The starting design is an antibody Fv that sits against a DUF6881 domain-containing protein from Chitinophaga, using both its heavy chain (HC) and its light chain (LC).

Target sequence: MRYLKVIWMHNFDDEPQFIYSEIGDDAYELRKVEIYKDRSFGVASQEFEFGGTALADQQIPDVDAIAGDAEFLPKEITRDEFEDVWSGCINYLAKKR

Starting design: VH: EVQLVQSGAEVKKPGESLKISCKGSGYTFTSYSTHWVRQAPGQRLEWMGSIYTKNGITAYNQKFKDRFVFSLDTSVSTAYLQISSLKAEDTAVYYCARENVDYLDYWGQGTTVTVSS VL: DIQMTQSPSSVSASVGDRVTITCSASQGLVVFVNWYQQKPGKAPKLLIYHFKRLQSGVPSRFSGSGSGTDFTLTISSLQPEDFATYYCQYGLDMPLTFGGGTKLEIK

The predicted pose of the binder on its target:
């Protein structure tokens, strides 16, 4: 299991700026959070999608490969750090419903 | 043991320049962004910006985009803050800090800068 | 930009008191709020991250909570070493913003 935070450097309002990913041992994404400039967000897992966010259909490269593109600023994070962001989004959605 | 050690206090005159260093140890320097935070006497903490130590990409608070330059020397695990054309209002303590995920978990001891005629 | 509004600006309290400091964000998610302690002449020190998680080495008398855009830092039984200024901070990198600080003084 790997966990990533990626900052995507761009000026578009309709693309995410922060991407958090849970990545399985086969390098496929299991959960994803996307956060936009206006602080709106999307989430995805195998069972659930919200906010236009979907799991990647390609294997996720390692952190050094992602960093090879200057638009992306990746960082490895812990499971607990990812889970806090995921739970924050899920709890927010539960309160709004 | 994670540490950030900054260069010593500076006393300068208006119009001069200075360069503050921030050396990280006890961690892989290129795995954590370095942030710069200013605190004028008696004032709140003010974020100046950051530098991504893996590739040197900077993000500046717009207020500090003019005379303030962040740089790196990754061979010695050191970040730098350069201030040019110093003004009296640059009198402050300047901190470097390491970002972990979305919080600043370790801070340098601060570098006191005094700009007076 | 997210604005962080802290209150009160100062608090006088006695050793053993329960102290609560509040912070409001103009928007955002509670998970991104952090708290720092700064003693006079010293660098800030991370106390709480992700609104409720204690940083390693922080005493359990410190706790954080939040709902919506309102966040609190609580010291359950004030100790002499807790006299400091406390800052909340929104942690997403666009730009990072700090609250105005709350100075905690001994009566």
């Amino acid at each position: 299991m790997r966990y990533l935070k990626v900052i995507w450097m761009h000026n578009f309002d309709d693309e995410p700026q922060f991407i958090y990913s849970e990545i399985g041992d086969d390098a496929y994404e299991l959960r994803k959070v996307e956060i936009y400039k206006d602080r709106s967000f999307g989430v995805a897992s195998q069972e659930f999608e919200f906010g236009g966010t979907a799991l990647a259909d390609q294997q996720i490269p390692d952190v050094d490969a992602i960093a090879g593109d200057a638009e992306f600023l990746p960082k490895e994070i812990t499971r607990d750090e990812f889970e806090d962001v995921w739970s924050g989004c899920i709890n927010y959605l539960a309160k709004k419903r | 043991e994670v540490q950030l050690v900054q260069s010593g206090a500076e006393v300068k005159k208006p119009g001069e320049s200075l360069k503050i260093s921030c050396k990280g140890s006890g961690y892989t320097f290129t795995s954590y962004s370095t942030h710069w935070v200013r605190q004028a006497p008696g004032q709140r903490l003010e974020w100046m910006g950051s530098i991504y130590t893996k590739n040197g990409i900077t993000a500046y608070n717009q207020k500090f985009k003019d005379r303030f330059v962040f740089s790196l020397d990754t061979s010695v695990s050191t970040a730098y803050l350069q201030i040019s054309s110093l003004k009296a209002e640059d009198t402050a303590v300047y901190y470097c800090a390491r970002e972990n995920v979305d919080y600043l978990d370790y801070w340098g001891q601060g570098t006191t800068v005094t700009v007076s005629s | 930009d997210i604005q962080m509004t802290q209150s009160p600006s100062s608090v006088s309290a006695s050793v053993g008191d329960r102290v609560t400091i509040t912070c409001s964000a103009s928007q955002g998610l509670v998970v991104f709020v952090n708290w720092y302690q700064q003693k006079p002449g010293k660098a800030p020190k991370l106390l709480i991250y992700h609104f409720k998680r204690l940083q390693s080495g922080v005493p359990s008398r410190f706790s954080g909570s939040g709902s919506g855009t309102d966040f609190t830092l609580t010291i359950s039984s004030l100790q002499p070493e807790d006299f400091a200024t406390y800052y909340c901070q929104y942690g997403l990198d666009m730009p990072l913003t700090f609250g105005g600080g709350t100075k905690l003084e001994i009566k």

Numbering is sequential along each chain, and residues without an HC or LC label belong to the target. HC Tyr52 rests on target Ile7 and Leu73, while HC CDR3 reaches Lys5, Ile77 and Glu81. LC Leu29, LC Phe32 and LC Leu92 cover a hydrophobic stretch made of Phe18, Ile35, Phe41, Val85 and Tyr92. LC His50 and LC Arg53 meet Asp84 on a target helix. All structures and binding outcomes here are predictions, and none has been checked by experiment.

Step 1 combines HC Ser31→Asp, HC Tyr52→Arg, HC Val101→Ala and LC Tyr90→Asp. HC Tyr52 covers Ile7 and Leu73, and HC Val101 lies against Ile77 with a backbone hydrogen bond to Lys5. HC Ser31 only grazes Lys75, as LC Tyr90 does Arg39. Predicted binding is much weaker, and the complex cannot be placed reliably. Adding charges while removing nonpolar surface may be the cause, but no one substitution can be blamed.

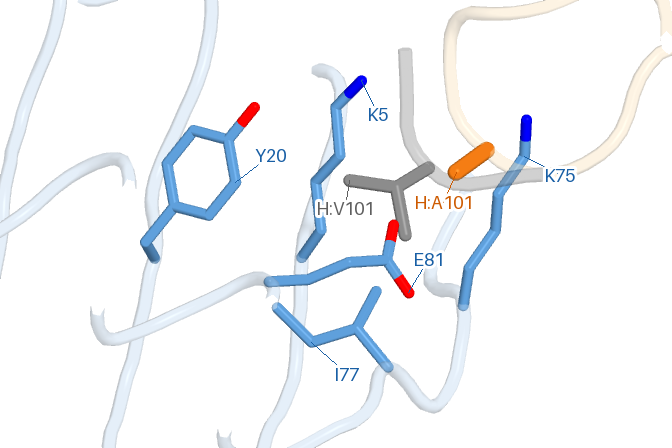
HC Val101→Ala near target Lys5, Ile77 and Glu81, with the old side chain in gray, the new one in orange and target residues in blue. Here and below, any dashes link polar atoms that lie close in one sampled model; some don't hold up in repeat predictions, and the text doesn't count them.

Step 2 makes HC Tyr52→Trp, on Ile7 and Leu73, and LC Leu29→Ile, on Phe41 and Tyr92. The pair weakens predicted binding sharply. The tryptophan keeps only Leu73, and the isoleucine has no lasting contact. Both remain hydrophobic, so the likely problem is shape: a larger ring or an earlier branch need not fit the same surface.

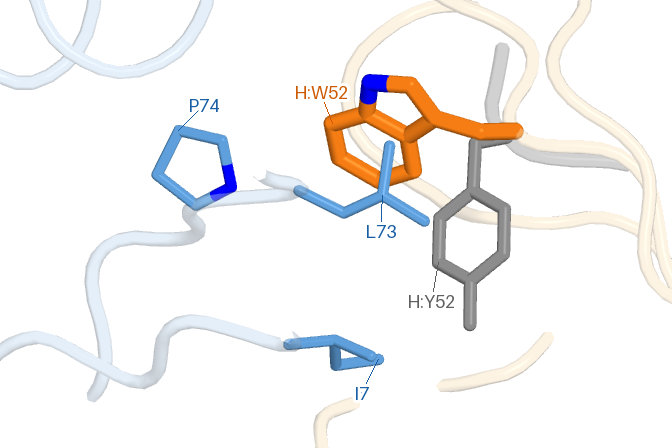
HC Tyr52→Trp beside target Ile7, Leu73 and Pro74.

In step 3, HC Lys54→Arg changes the residue lying against Ala67, and LC Leu29→Tyr the one against Phe41 and Tyr92. Predicted binding is far weaker. No dependable pose emerges, so the contacts cannot show which of the larger side chains is responsible.

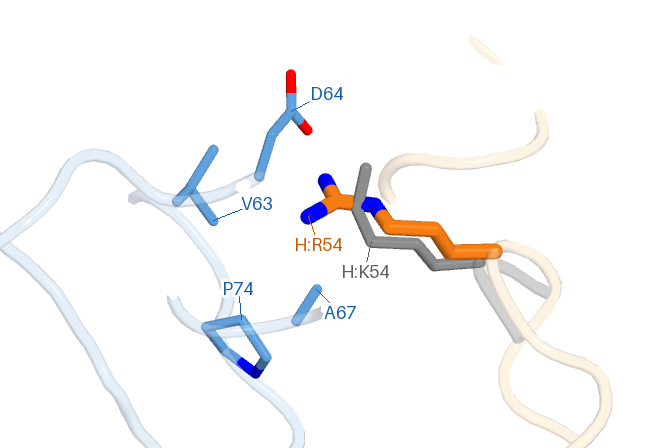
HC Lys54→Arg, overlaid on the earlier pose, near target Asp64 and Ala67.

Step 4 tries HC Ser31→Asn and LC Tyr90→Ser, replacing residues that just brush Lys75 and Arg39, respectively. The result is much weaker predicted binding. The asparagine skims Leu73, and the new serine makes no stable contact. LC Val30 picks up Gly88 and Cys89, but LC Leu29 leaves Phe41 and Tyr92, and LC Ser67 loses its hydrogen bond to Lys95. The bulk of LC Tyr90 may help hold the neighboring CDR1 loop in place.

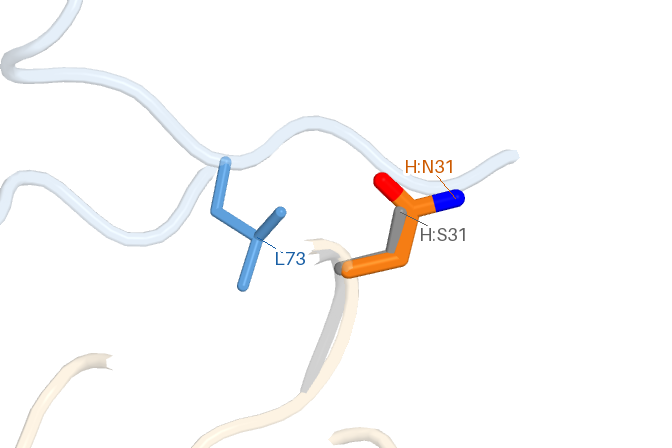
HC Ser31→Asn near target Leu73, with the old binder overlaid on the new pose.

Step 5 brings together HC Tyr32→Phe, HC Tyr103→Phe, LC Leu29→Arg and LC Phe32→Tyr. HC Tyr32 leans on Lys75, and HC Tyr103 hydrogen-bonds to Glu81. LC Leu29 covers Phe41 and Tyr92, and LC Phe32 covers Ile35 and Val85. Binding is predicted to be far weaker, with no trustworthy pose. Plausible costs include losing the hydroxyl that serves Glu81 and putting polar groups on hydrophobic surface.

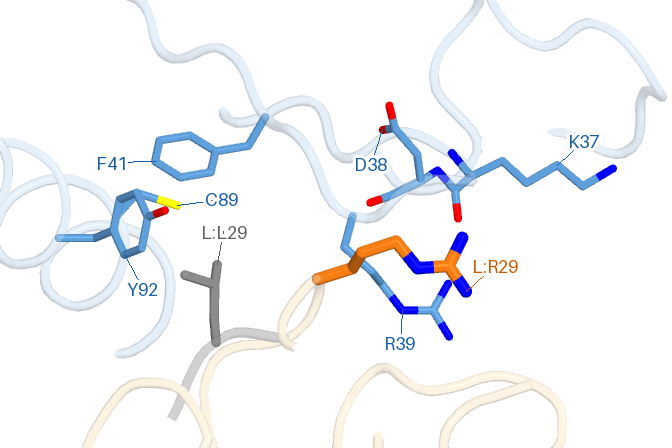
LC Leu29→Arg, overlaid on the earlier pose, near target Arg39, Phe41 and Tyr92.

Step 6 alters HC CDR3 with HC Asn100→Gly and HC Leu104→Phe. The asparagine barely reaches Lys75, and the leucine has no regular target partner. Predicted binding is stronger, and both substitutions are carried forward. Neither new residue adds a contact itself. However, HC Glu99 gains a salt bridge to Lys5 and LC Arg53 settles against Asp84, while HC Val101 loses its backbone bond to Lys5. The benefit probably comes indirectly, through the way the loop sits.

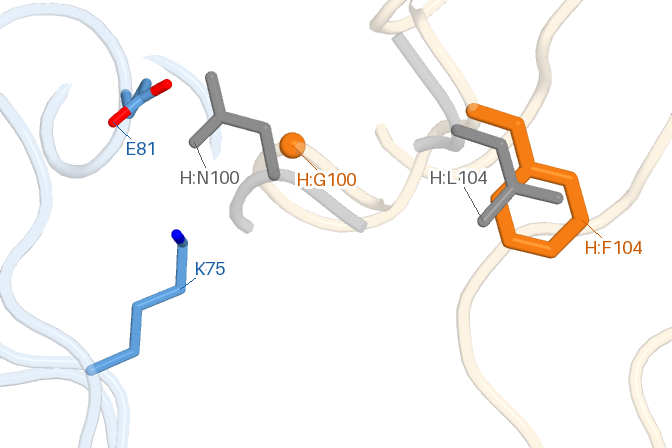
HC Asn100→Gly and HC Leu104→Phe, with target Lys75 and Glu81.

Step 7 applies HC Gly100→Asp and HC Asp102→Asn to this design. The glycine grazes Lys75, while HC Asp102 has a salt bridge to Lys5 and a hydrogen bond to Tyr20. Predicted binding becomes much weaker. HC Asp100 pairs with Lys75, but HC Asn102 holds Lys5 and Tyr20 by hydrogen bonds alone. The pose shifts, and HC CDR2 trades Leu73 for Met9 and the backbone of Ala67 and Phe72. A new salt bridge apparently cannot make up for losing the charge at Lys5, the flexibility of glycine, or both.

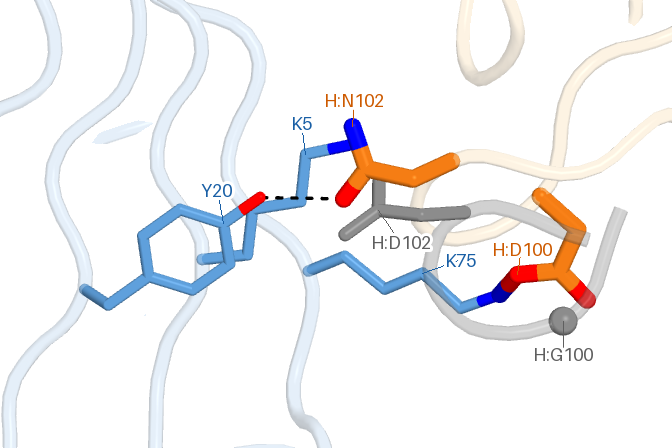
HC Asp102→Asn and HC Gly100→Asp among target Lys5, Tyr20 and Lys75.

Step 8 makes HC Tyr32→Ser, HC Tyr52→Leu, LC Leu29→Lys and LC Arg53→Lys. In that order, the old residues brush Lys75, rest on Leu73, cover Phe41 and Tyr92, and form a salt bridge with Asp84. Against the best design so far, predicted binding is far weaker. There is no reliable pose to inspect, though a charge at LC position 29 again seems poorly suited to its aromatic neighbors.

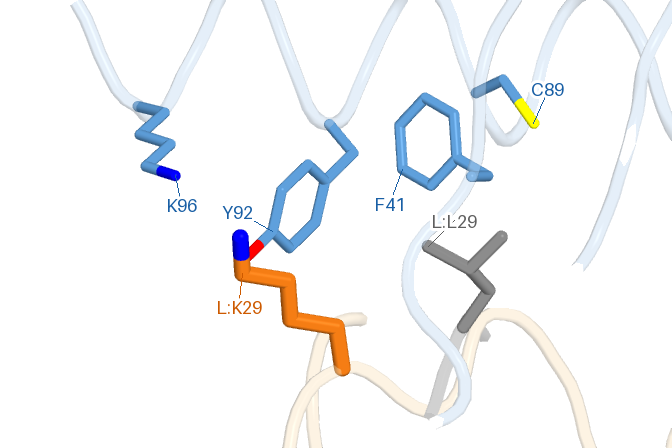
LC Leu29→Lys, overlaid on the earlier pose, near target Phe41, Tyr92 and Lys96.

Step 9 pairs HC Ser31→Leu with HC Lys54→Arg. The serine has a backbone hydrogen bond to Lys75, and the lysine now only skims Asp64 and Ala67. Together they give stronger predicted binding, and both are kept. HC Leu31 retains the backbone bond, while HC Arg54 forms a salt bridge with Asp64. Arginine's long reach and broad charged group are a plausible source of the gain, although the leucine may contribute. This also points suspicion in step 3 toward LC Leu29→Tyr.

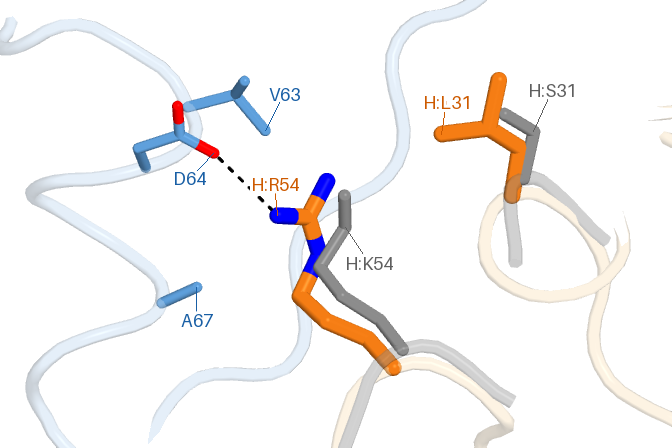
HC Lys54→Arg and HC Ser31→Leu, with target Val63, Asp64 and Ala67.

In step 10 the substitutions are HC Tyr32→Ser and HC Tyr52→Ala. The first tyrosine lightly touches Lys75. The second lies on Leu73 and Pro74 and hydrogen-bonds to the Pro74 backbone. Much weaker binding is predicted. The serine still grazes Lys75, but the alanine keeps only Leu73. New contacts elsewhere with Ala67, Lys75 and Glu81 do not compensate, perhaps because so small a residue leaves much of this patch uncovered.

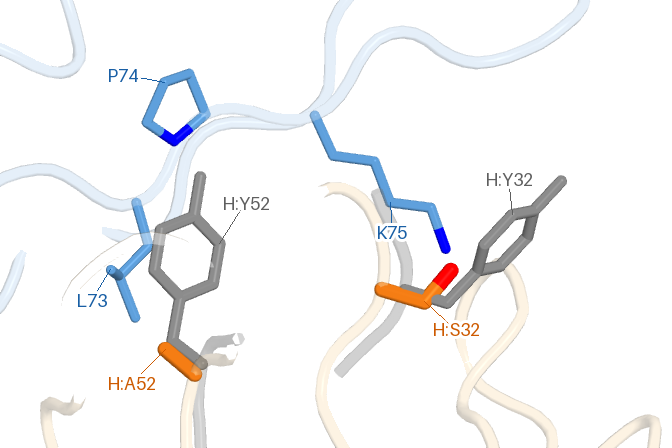
HC Tyr52→Ala and HC Tyr32→Ser along target Leu73, Pro74 and Lys75.

Step 11 tests HC Gly100→Pro, at the edge of Lys75, with HC Asp102→Glu, at the residue bonded to Lys5 and Tyr20. Predicted binding weakens greatly. The glutamate preserves both bonds, and the proline brushes Lys75 and Glu81. LC Met94 gains Gln17 and Phe18, but HC Tyr103 loses its hydrogen bond to Glu81 and HC Tyr52 exchanges Pro74 for Ile7. A stiffer backbone or a longer acid may displace the loop even when the charge pairing survives.

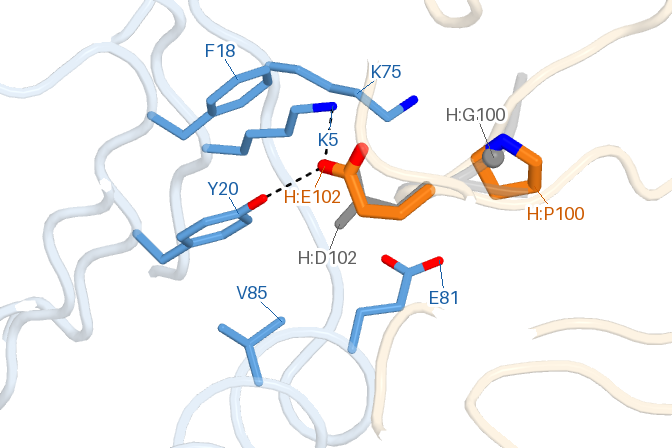
HC Asp102→Glu and HC Gly100→Pro near target Lys5, Tyr20, Lys75 and Glu81.

Step 12 combines HC Leu31→Ile, HC Tyr32→Phe, HC Tyr52→Arg and HC Asn55→Thr. The first two old residues meet Lys75, by a backbone bond and a light touch respectively. HC Tyr52 holds Leu73 and Pro74, and HC Asn55 just reaches Leu73. The variant's predicted binding is far weaker. Its placement is too uncertain for the contacts to explain why.

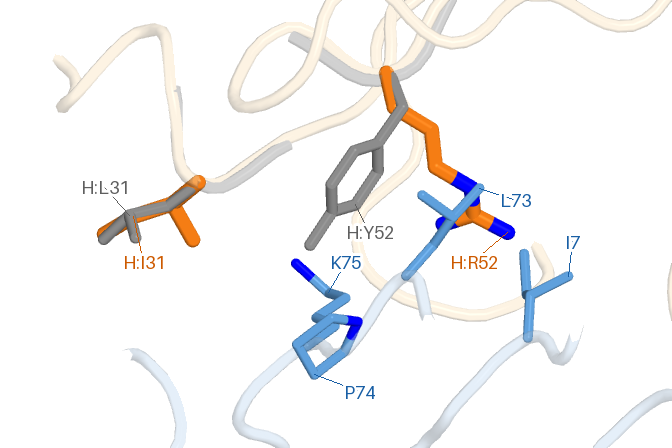
HC Tyr52→Arg and HC Leu31→Ile, overlaid on the earlier pose, near target Ile7, Leu73 and Lys75.

Step 13 makes HC Arg54→Lys, at the salt bridge to Asp64, and LC Phe32→Trp, on Ile35 and Val85. Predicted binding comes out much weaker. Yet the lysine keeps the bridge, and the tryptophan keeps both partners while adding packing and a hydrogen bond with Tyr20. Elsewhere, LC Leu29 gains Cys89 and HC Tyr52 loses its packing against Pro74. These contacts do not account for so large a loss.

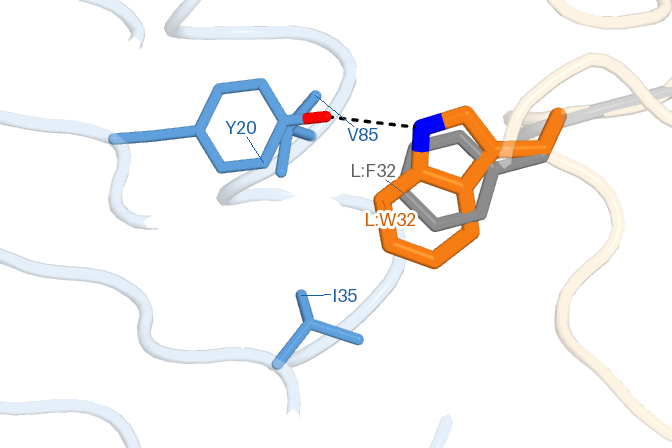
LC Phe32→Trp against target Tyr20, Ile35 and Val85.

Step 14 introduces HC Glu99→Asp and LC Leu29→Phe. The glutamate forms a salt bridge with Lys5, and the leucine sits on Phe41 and Tyr92. This leaves predicted binding far weaker. The aspartate, probably too short for Lys5, only grazes Lys75. The phenylalanine spreads over Ile35, Phe41, Gly88 and Cys89 but leaves Tyr92. Among other rearrangements, LC Gln27 comes off Arg39 and HC Ile57 off Leu73. The missing salt bridge is a likely cost, and the larger ring may add to it.

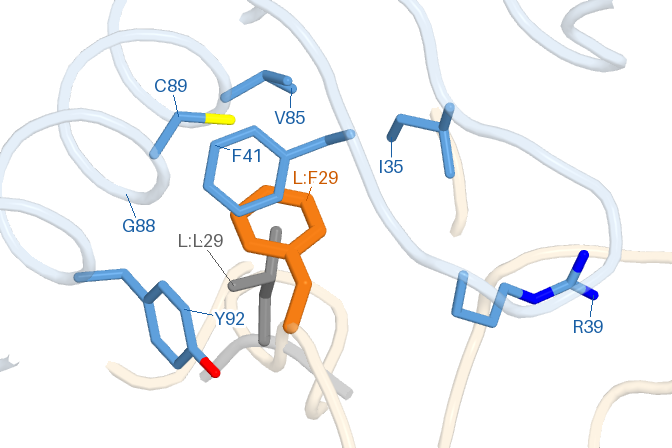
LC Leu29→Phe among target Ile35, Phe41, Gly88, Cys89 and Tyr92.

In step 15, HC Tyr52→Met replaces the ring on Leu73 and Pro74, and LC Arg53→Tyr replaces the salt-bridge partner of Asp84. Binding is predicted to be much weaker, and no pose is convincing. Methionine lacks the hydroxyl and tyrosine lacks the positive charge, so either could remove a useful polar contact.

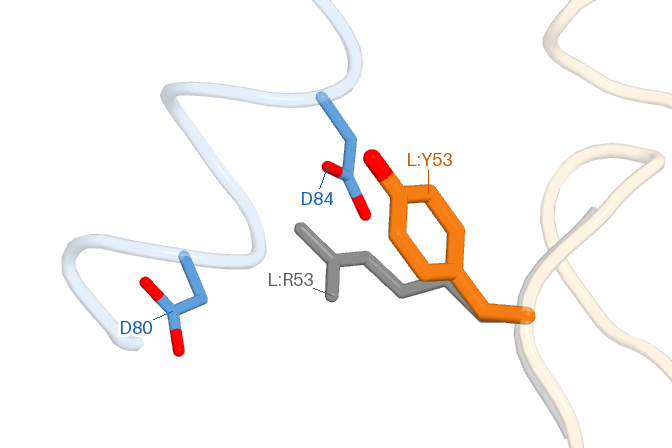
LC Arg53→Tyr, overlaid on the earlier pose, beside target Asp80 and Asp84.

Step 16 changes LC CDR1 through LC Gln27→Glu, which lies against Arg39, and LC Leu29→Tyr, on Phe41 and Tyr92. Predicted binding is weaker. The glutamate adds a salt bridge to Arg39. The tyrosine lies on Arg39 and Phe41 and hydrogen-bonds to the Arg39 backbone, but it no longer meets Tyr92. Losing that hold on the helix may outweigh the new polar bonds, which must compete with water.

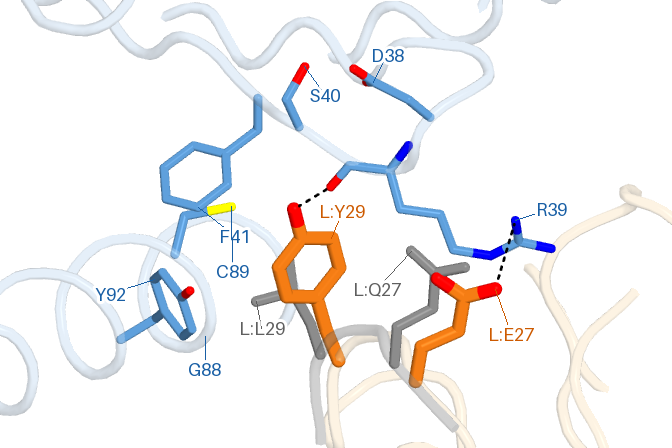
LC Leu29→Tyr and LC Gln27→Glu near target Arg39, Phe41 and Tyr92.

Step 17 makes HC Tyr32→Asp, LC Val30→Leu, LC Val33→Leu and LC Leu96→Tyr. HC Tyr32 only brushes Lys75, and none of the three LC residues has a steady target contact. Predicted binding is stronger, and all four pass into the best design so far. HC Asp32 forms a salt bridge with Lys75, and the longer LC Leu30 reaches Phe41 and Cys89. The other two still have no lasting contact. On the heavy chain, contacts with Ala67, Met9 and Lys75 appear, while the HC Leu31 backbone bond and some packing on Leu73 and Pro74 go. The new charge pair and hydrophobic cover are the likeliest contributors, though neither is tested alone.

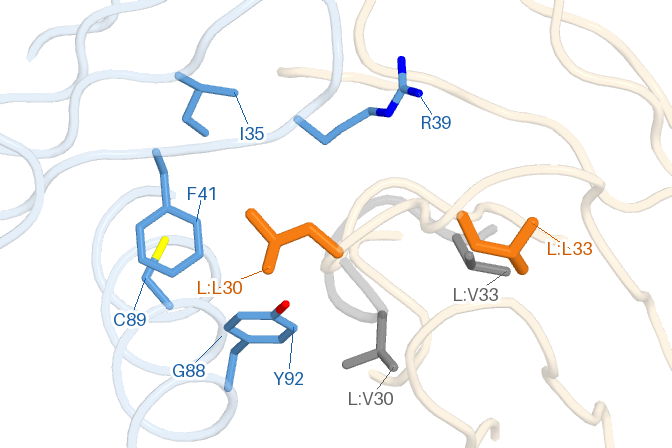
LC Val30→Leu and LC Val33→Leu, with target Ile35, Phe41 and Cys89.

Step 18 tries HC Tyr52→Arg and LC Tyr90→Phe. The HC tyrosine now rests on Ile7 and Leu73, and the LC tyrosine lies against Arg39 and hydrogen-bonds to it. Predicted binding is essentially unchanged, and neither substitution is kept. The arginine lies along Met9 and Leu73, and the phenylalanine stays on Arg39 without the bond. LC Leu92 gains Arg39, while HC Ile57 loses Met9 and LC Leu30 loses Cys89. Arginine's long nonpolar stem can apparently stand in for the ring here, so its presence alone need not explain steps 1 and 12.

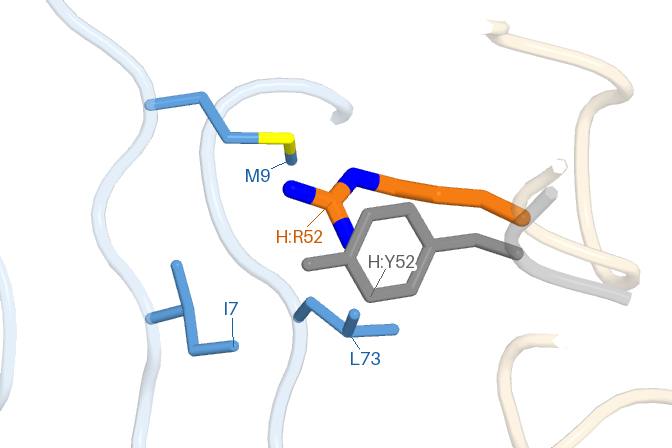
HC Tyr52→Arg beside target Ile7, Met9 and Leu73.

The best design overall is the one from step 17. It carries HC Ser31→Leu, HC Tyr32→Asp, HC Lys54→Arg, HC Asn100→Gly, HC Leu104→Phe, LC Val30→Leu, LC Val33→Leu and LC Leu96→Tyr. Its predicted binding is much stronger than that of the starting design, and its interface is modelled with confidence.

Final design: VH: EVQLVQSGAEVKKPGESLKISCKGSGYTFTLDSTHWVRQAPGQRLEWMGSIYTRNGITAYNQKFKDRFVFSLDTSVSTAYLQISSLKAEDTAVYYCAREGVDYFDYWGQGTTVTVSS VL: DIQMTQSPSSVSASVGDRVTITCSASQGLLVFLNWYQQKPGKAPKLLIYHFKRLQSGVPSRFSGSGSGTDFTLTISSLQPEDFATYYCQYGLDMPYTFGGGTKLEIK

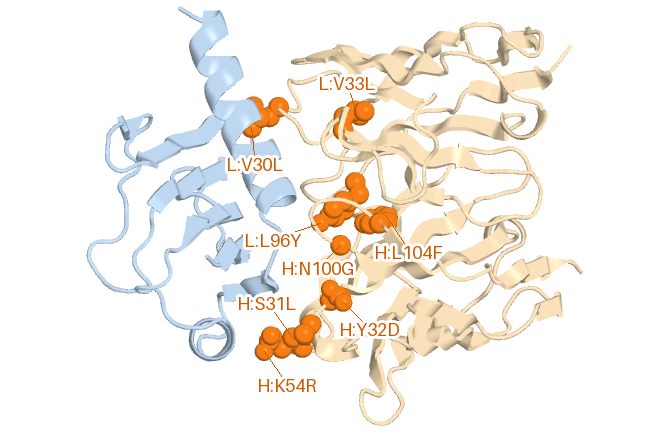
The whole final complex, with the target in pale blue, the binder in pale orange and side chains that differ from the start as orange spheres.

Against this target, the predictions favor matched charges around well-fitted hydrophobic patches. Acids at HC 32 and HC 102 meet Lys75 and Lys5, and LC Asp93 meets Lys37. HC Arg54 pairs with Asp64, LC Arg53 pairs with Asp80 and Asp84, and HC Tyr103 hydrogen-bonds to Glu81. The nonpolar surface is covered by LC Leu30 on Phe41 and Cys89, LC Phe32 on Tyr20, Ile35 and Val85, and LC Leu92 on Phe18. HC 52 favors tyrosine lying on Leu73, with arginine tolerated in one setting. HC CDR3 does best with glycine at 100 and phenylalanine at 104.

The predictions disfavor variants that replace LC Leu29, alter the length or charge of the HC CDR3 acids, enlarge LC Phe32, or put small residues at HC 52 or LC 90. Every step changes several residues, so these preferences are inferences. Extra contacts alone are a poor guide, since several variants gain them and still have weaker predicted binding.